# Antibody side chains at the surface of a DUF2922 protein

The target was a DUF2922 domain-containing protein from Acetobacterium.

Target sequence: MAANTILQLTFKRSDLKTTTMSITNPKPGLTVDAVNTAMAGIIAKNIFAPDGMDLISKAKAELVVTDTTSFSMS

Starting Fv, with each chain numbered sequentially: VH: EVKLLESGGGLVQPGGSLKLSCAASGFSIDDEIMNWVRQAPGKGLEWIGEIDPLINWINYTPSLKDKFIISRDNAKNTLYLQMIKVRSEDTALYYCVRERPTSFDFDSWGQGTLVTVSA VL: QAVVTQESALTTSPGETVTLTCRSSTGASAARYLVNWVQEKPDHLFTGLIGGKLNRIPGVPARFSGSLIGDKAALTITGAQTEDEAIYFCALESLSFTVFGGGTKLTVL

Predicted starting complex, target first:
């Protein structure tokens, strides 16, 4: 069984839309406190998102785990 | 005192691979944002990518993301840059650079390791 | 992708005040980035000068200062010295990547 883990951080922008950043192979054993701190730090950089809009607040954070089971075909 | 020492450079053929090392002392790489930067002969600086250790967030210059892999070994206090399928334009001095997470200073630079890609 | 533009070369004299500038090609103000200034001396000796909060990095001489002027980032050397002859790079940091300018060669005659 193969697992792939992605941490997705979603922020609210100054235009009230959202943007999501994906972190592949995130640190193992992440706590809510570590994730909150990382998101607060991203907002506190006080620079705009990739398309030029400021990030103003945290919207959500999700740890997405994908398991792949392969079946051999003959 | 803070020191950064790059190594692993050398002569490599096009299409080959190479793994560069950056040994850090005087601080823990688990506490700082670490960057790779290169300078081709006669050219300016090109940022390759960074690793922010808090959540293991790794970012690359978009055009370079399939050419390099940044990793680290906290036990050895060492940052790595894996180079994949190198081409002649990858000939450069490669630097590791510390970035402080408080004020985002690029405050410490290594001396660089030279990668030469020969035809 | 933003291209970061700097003067290619500037000439000054000892004791003069000189200002180097740095801007994004996208028209976005430099105030929208974290801006670093870095000095390169022979042979490939890099020294950080100004950090992302326009702060002078510890150990850097007081004659170096960083600011924003209009839509540009600026490095000012107040009372240039002969040892300030060097190449100066700015770096504009966005949320997920950084771009260096082409560098300004400062000559001090």
């Amino acid at each position: 069984m193969a697992a792939n883990t992605i941490l997705q951080l979603t922020f609210k922008r100054s235009d009230l839309k959202t943007t999501t950043m994906s972190i592949t192979n995130p640190k193992p054993g992440l706590t809510v406190d570590a994730v909150n701190t990382a998101m607060a730090g991203i907002i506190a950089k006080n620079i705009f998102a990739p398309d030029g809009m400021d990030l103003i607040s945290k919207a959500k954070a999700e740890l997405v785990v994908t398991d792949t089971t392969s079946f051999s075909m003959s | 005192e803070v020191k950064l020492l790059e190594s692993g450079g050398g002569l490599v053929q096009p299409g080959g691979s190479l793994k560069l090392s950056c040994a850090a002392s005087g601080f823990s790489i688990d506490d700082e944002i670490m960057n790779w930067v290169r300078q081709a002969p006669g050219k300016g600086l090109e940022w390759i990518g960074e690793i922010d250790p808090l959540i293991n967030w790794i970012n690359y210059t978009p055009s370079l993301k399939d050419k390099f892999i940044i990793s680290r070994d906290n036990a050895k206090n060492t940052l790595y840059l894996q180079m994949i399928k190198v081409r002649s334009e990858d000939t450069a001095l490669y630097y590791c650079v510390r970035e402080r997470p408080t004020s985002f200073d690029f405050d410490s630079w290594g001396q660089g390791t030279l990668v030469t890609v020969s035809a | 992708q933003a291209v970061v533009t700097q003067e290619s070369a500037l000439t000054t004299s000892p004791g003069e005040t000189v200002t180097l500038t740095c801007r994004s090609s996208t028209g976005a103000s430099a105030a929208r980035y974290l801006v670093n200034w870095v000095q390169e001396k022979p042979d490939h000796l890099f020294t950080g000068l100004i950090g992302g909060k326009l702060n002078r990095i510890p150990g850097v001489p007081a004659r170096f200062s960083g600011s924003l002027i209009g839509d540009k980032a600026a490095l000012t050397i107040t009372g240039a010295q002969t040892e300030d002859e060097a190449i100066y790079f700015c770096a504009l940091e966005s949320l997920s990547f950084t771009v260096f300018g082409g560098g300004t060669k400062l000559t001090v005659l």

All complexes here were modelled, and the binding outcomes drawn from them are predictions, not measurements.

## The aromatic contacts

The first variant was heavy W57I/F104Y. Heavy W57 had rested against target M21, I23 and I42, and heavy F104 against target K45. With these swaps, affinity was predicted to decrease. The tyrosine reached target G41, A44 and K45, but the isoleucine found no lasting partner, and nearby heavy L54 and I55 lost contacts too. Isoleucine was probably too small to replace the indole, though neither swap was tested alone.

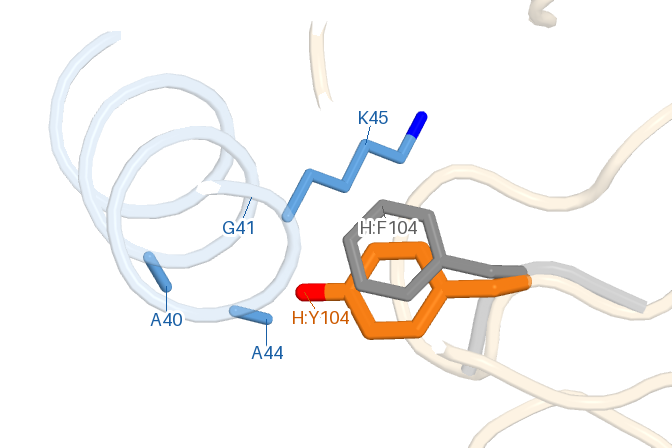
Heavy F104Y, with the old side chain in gray, the new one in orange and target A40, G41, A44 and K45 in blue. These views use one predicted model apiece and draw its polar contacts as dashes; only those that persist from model to model count as bonds in the text.

Next came heavy F104M/light R32T, replacing the ring on target K45 and an arginine that lay against target F48 and paired with target D54. Once both swaps were made, the modelled interaction was undermined. The variant could not be placed reliably on the target, so the loss of the ring or salt bridge was only a plausible cause.

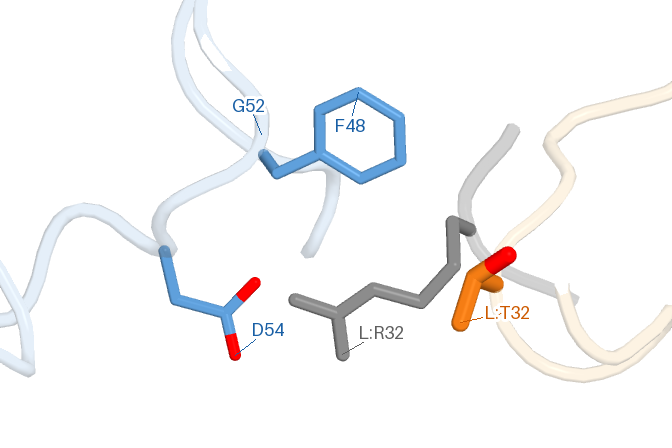
Light R32T, overlaid on the parent pose beside target F48, G52 and D54.

## Around target K27 and the light-chain loops

Heavy D30Q/P53D changed two partners of target K27: D30 had formed a salt bridge with it, and P53 a backbone hydrogen bond. Following these swaps, predicted binding was reduced. Heavy D53 took over the salt bridge while Q30 lost steady contact, and heavy I55 lost its backbone bond to the lysine. Moving the charge may have disturbed the loop's fit.

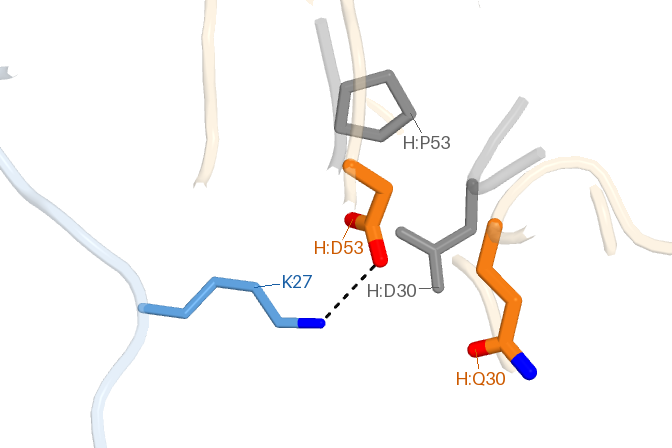
Heavy P53D and D30Q with target K27.

In heavy I55N/light L95I, the original isoleucine had nestled among target L7, I23, L30 and A38 and bonded to the K27 backbone, while the leucine had touched target M21 and I42. With this pair, affinity was expected to fall sharply. No dependable pose emerged. A polar amide in a greasy pocket was the likelier problem, but the light swap could have contributed.

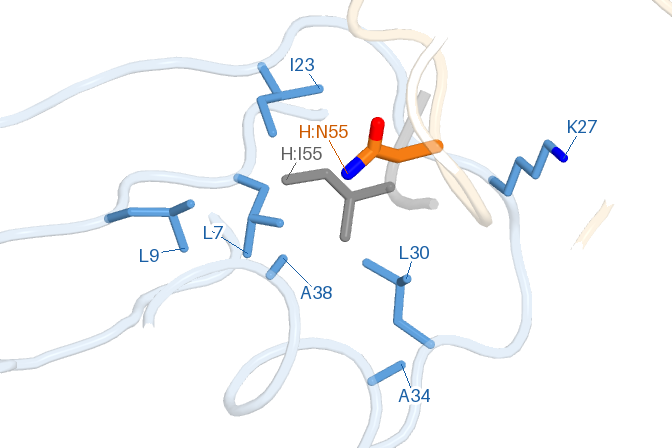
Heavy I55N among target residues including L7, I23, L30 and A38.

Light L54G removed a CDR-L2 side chain that had no persistent contact with the target. Once it was gone, the computed interaction was roughly preserved. Glycine made no steady contact either, suggesting a position outside the interface. The parent sequence stayed as it was.

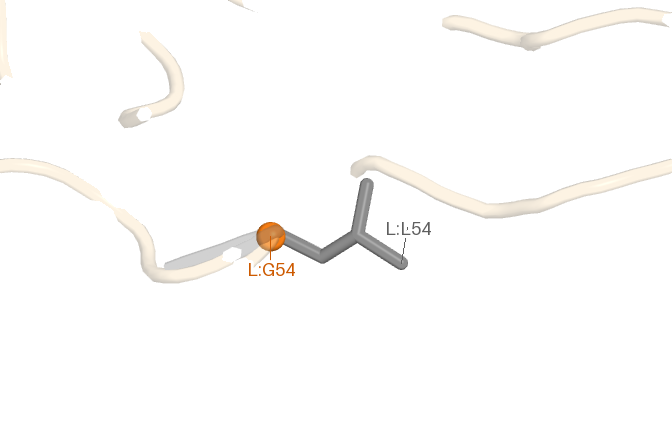
Light L54G, with no target residue near enough to draw.

Heavy P53L replaced the proline whose backbone bonded to target K27. Following this swap, predicted binding was enhanced, and the variant became the parent sequence. Leucine kept that bond, heavy D30 added a backbone bond to K27, and heavy E99 gained a salt bridge with target K45. The positive heavy R72 also no longer sat near K27, although heavy I55 lost its backbone bond there. Since leucine added no packing itself, the benefit probably came from the loops settling differently.

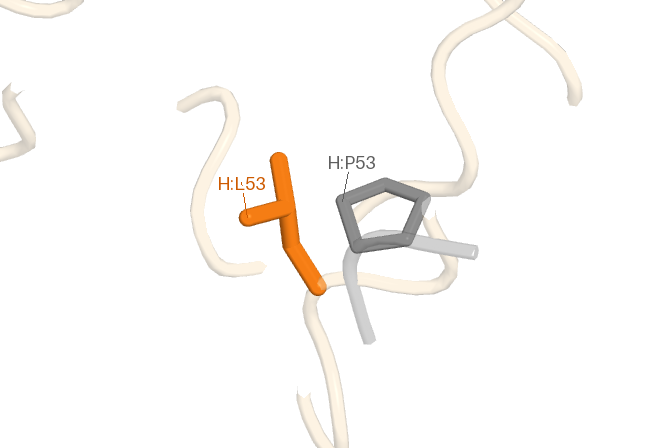
Heavy P53L, with no target residue within drawing range.

Heavy D30W/light S94R replaced the aspartate holding target K27 and a serine that only grazed target K45. With both in place, affinity was predicted to drop. The pose shifted: tryptophan lay against target K27 and P28, arginine still only skimmed K45, and heavy L54 left target T37 and A38. New salt bridges elsewhere apparently did not make up for the lost aspartate and helix packing.

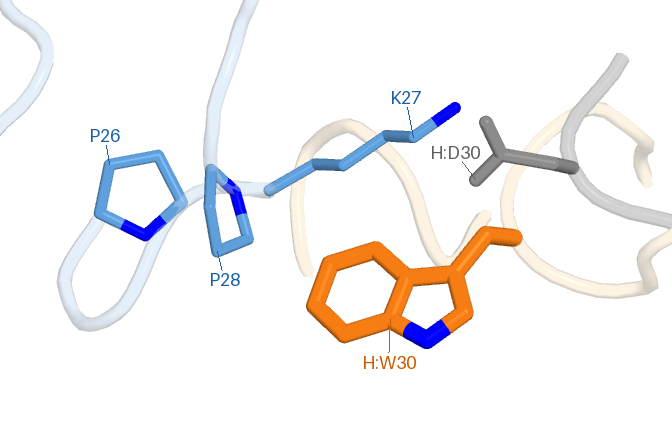
Heavy D30W beside target P26, K27 and P28.

## The target helix and the loop beyond it

Heavy L53Y/L54H exchanged two leucines, the first bonded through its backbone to target K27 and the second covering target A34, T37 and A38. Once these swaps were made, the modelled interaction was weakened. Both rings touched T37, and histidine kept A34 but not A38. Hydrogen bonds to target K27 and N25 also disappeared, so the bulkier pair may have pushed the loop out of place.

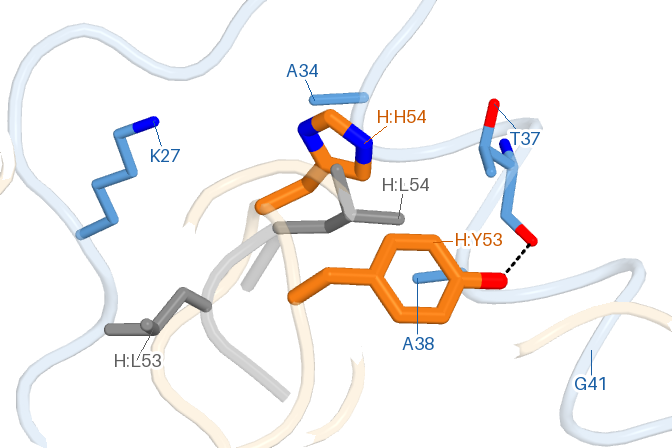
Heavy L53Y/L54H near target K27, A34, T37 and A38.

Light E93D shortened an acid that leaned on target K45 and formed a salt bridge with it. Following the swap, predicted binding was essentially unaltered. Aspartate kept both interactions, suggesting that either length of acid could reach the lysine. The parent sequence retained glutamate.

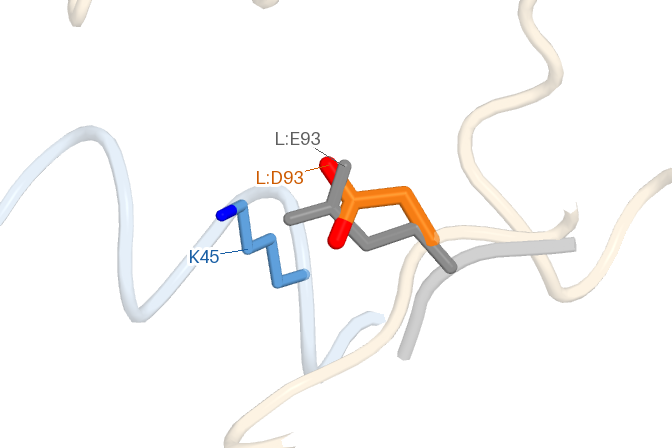
Light E93D with target K45.

Heavy L53I/light Y33R altered the leucine bonded to target K27 and a tyrosine resting on target F48. With these swaps, affinity was expected to decrease greatly. Isoleucine hardly met K27, arginine only brushed target F48 and P50, and heavy D30 lost its salt bridge and hydrogen bond to K27. Branching next to the backbone, the loss of aromatic packing, or both could have been responsible.

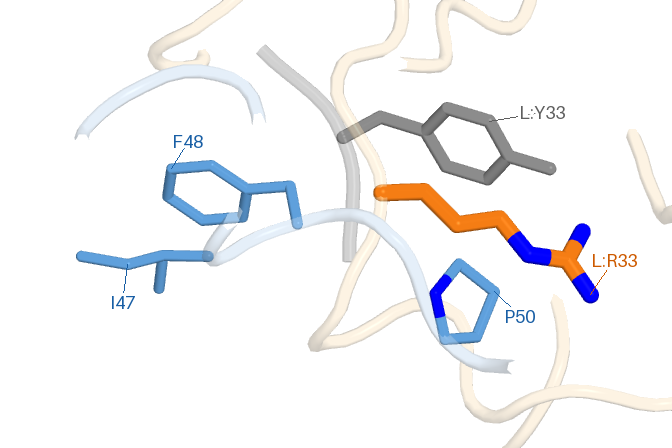
Light Y33R near target I47, F48 and P50.

Heavy D52N/L54K changed an aspartate at the edge of target A38 and the leucine on target A34, T37 and A38. Once both were swapped, the computed interaction was severely undermined. There was no trustworthy pose to inspect. A charged lysine seemed a poor match for that largely nonpolar helix face, although this variant could not separate the two swaps.

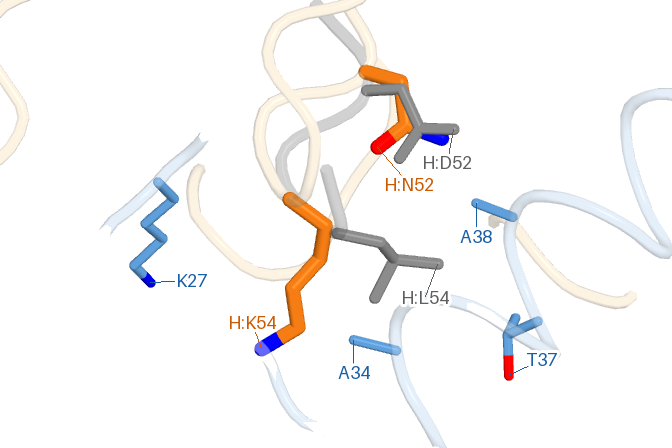
Heavy D52N/L54K with target K27, A34, T37 and A38.

## The hydrophobic pocket and its surroundings

Heavy I55F/W57F put phenylalanine in place of the isoleucine on target L7, I23 and A38 and the tryptophan on target M21, I23 and I42. Following these swaps, predicted binding was greatly reduced. Heavy F55 lay against target K27 instead of filling the pocket, while heavy F57 kept M21 and I42 but lost I23. The pocket probably could not accommodate a rigid ring, however hydrophobic.

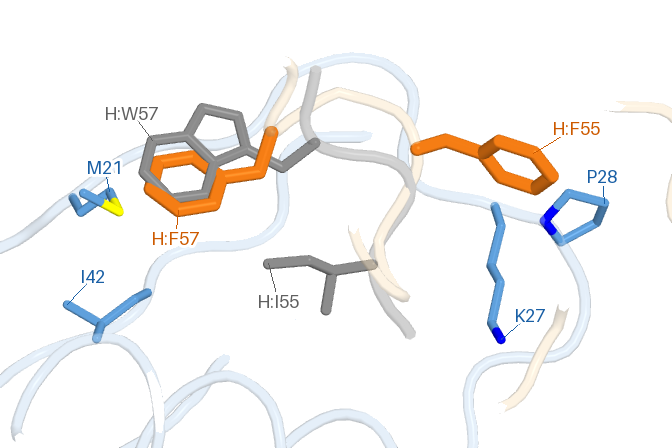
Heavy I55F/W57F beside target M21, K27, P28 and I42.

Heavy D30F/I55A replaced the acid paired with target K27 and the same pocket isoleucine. With this combination, affinity was predicted to fall steeply. The placement was too uncertain to read contacts from. Chemically, phenylalanine could not form the salt bridge, and alanine would probably have left much of the pocket empty.

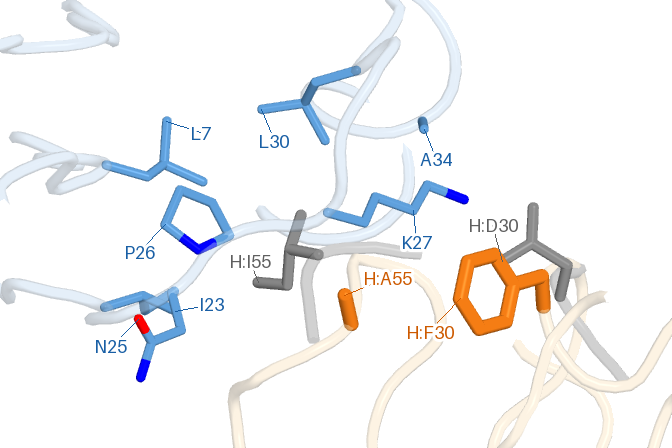
Heavy D30F/I55A, overlaid on the parent pose near target L7, I23, K27 and L30.

In heavy D52R/F104Y, the old aspartate had scarcely reached target A38, while the phenylalanine had covered target G41, A44 and K45. Once the swaps were made, the modelled interaction was much weaker. Tyrosine stayed on K45 and bonded to the G41 backbone, but arginine brought a positive charge close to K45, and backbone bonds to target K27 were lost. Repulsion was a likely cause, though tyrosine had now appeared in two weaker variants and could not be cleared.

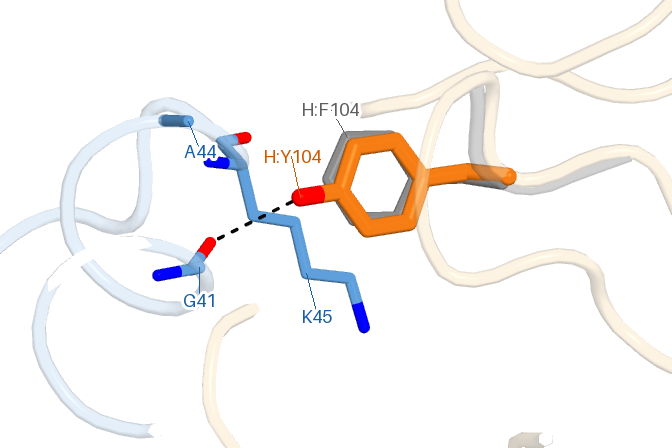
Heavy F104Y against target G41, A44 and K45.

Heavy I55V/light R32S trimmed the isoleucine on target L7, I23 and A38 and an arginine that touched target F48 and bonded to the backbone of target I47. Following these swaps, predicted binding was reduced. Valine stayed in the pocket and also reached target L30 and V35, whereas serine kept F48 but lost the hydrogen bond. That loss or valine's smaller volume may have been the cost: touching more residues need not mean fitting better.

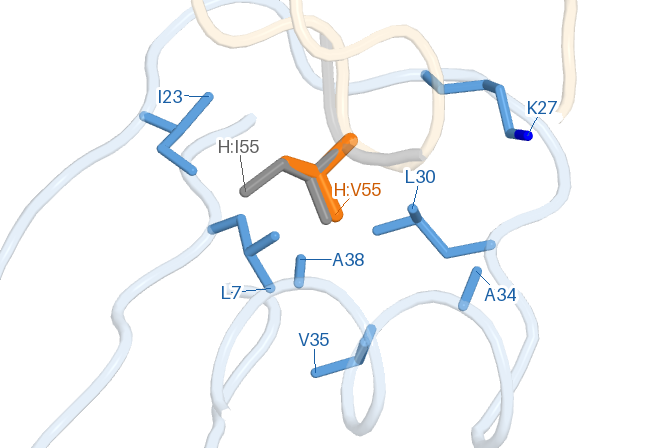
Heavy I55V among target residues including L7, I23, L30, V35 and A38.

## The CDR-H2 turn

Heavy L53G/N56G removed two side chains flanking heavy L54 and I55. The leucine's backbone had bonded to target K27, and the asparagine had bonded to the target N25 backbone and touched P26 and K27. With both glycines, affinity was predicted to increase, and this became the parent sequence. Heavy G53 kept its bond and G56 made only glancing contacts, but heavy I55 regained its backbone bond to K27 and its packing against target L30. Glycine's wider range of backbone angles may have let the turn seat the isoleucine better.

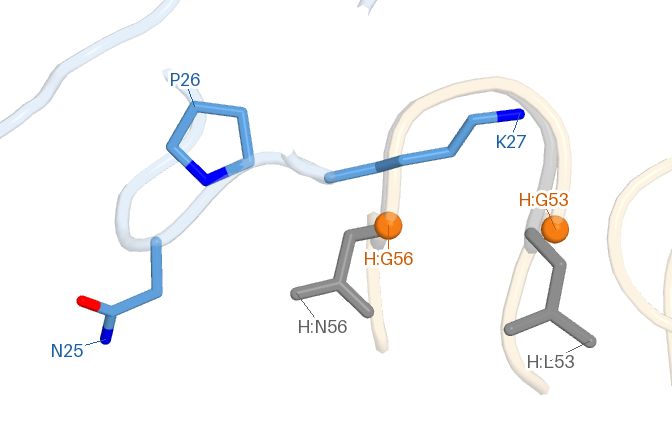
Heavy L53G/N56G beside target N25, P26 and K27.

Heavy D52N/light S96H changed the aspartate bordering target A38 and a serine with no lasting target contact. Once these swaps were made, the computed interaction was strengthened, and both were kept. Asparagine still only grazed A38 and histidine found no steady partner, so the contacts did not explain the gain. The result did point to heavy L54K as the likelier liability in the earlier D52N variant, although the parent sequence had since changed.

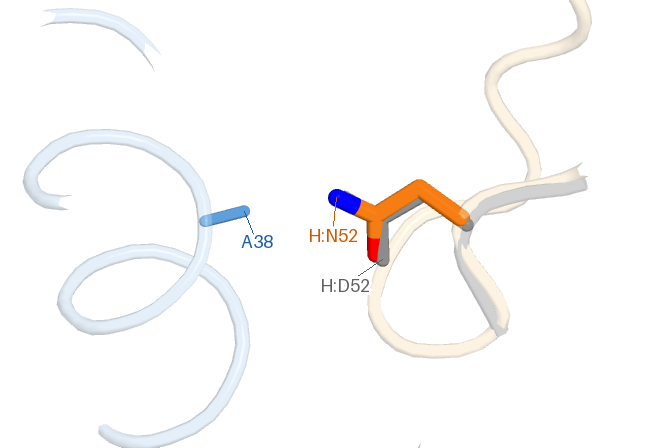
Heavy D52N next to target A38.

## The interface as a whole

The best design carried heavy D52N/P53G/N56G and light S96H. It was predicted to bind far better than the starting Fv, with a confidently modelled interface.

Final sequence: VH: EVKLLESGGGLVQPGGSLKLSCAASGFSIDDEIMNWVRQAPGKGLEWIGEINGLIGWINYTPSLKDKFIISRDNAKNTLYLQMIKVRSEDTALYYCVRERPTSFDFDSWGQGTLVTVSA VL: QAVVTQESALTTSPGETVTLTCRSSTGASAARYLVNWVQEKPDHLFTGLIGGKLNRIPGVPARFSGSLIGDKAALTITGAQTEDEAIYFCALESLHFTVFGGGTKLTVL

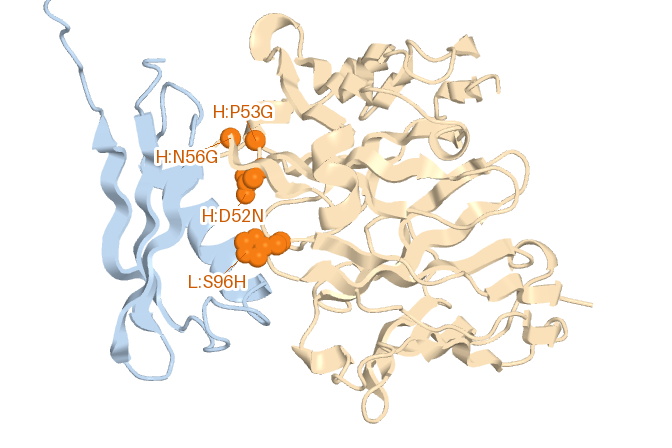
The final complex, with the target in pale blue, the binder in pale orange and side chains that differ from the start as orange spheres.

The predictions favored a hydrophobic core supplied by heavy CDR-H2: L54 on target A34, T37 and A38, I55 in the pocket of target L7, L30, V35 and A38, and the broad ring of W57 over target M21, I23 and I42. The gains left those side chains in place and came largely with changes in the turn around them, where the glycine pair at heavy 53 and 56 did best.

Around that core, the favored design met lysines with acids: heavy D30 for target K27, and heavy E99 and light E93 for target K45, with aspartate about as good at light 93. It also kept heavy F104 on the helix and light R32 and Y33 against the target loop around I47.

The predictions argued against polar, tiny or aromatic residues at heavy 55, smaller side chains at heavy 57 or light 32, loss of the acid at heavy 30, and positive charge at heavy 52 or 54. Each of those warnings came from paired swaps, so the blame on any one residue remains an inference.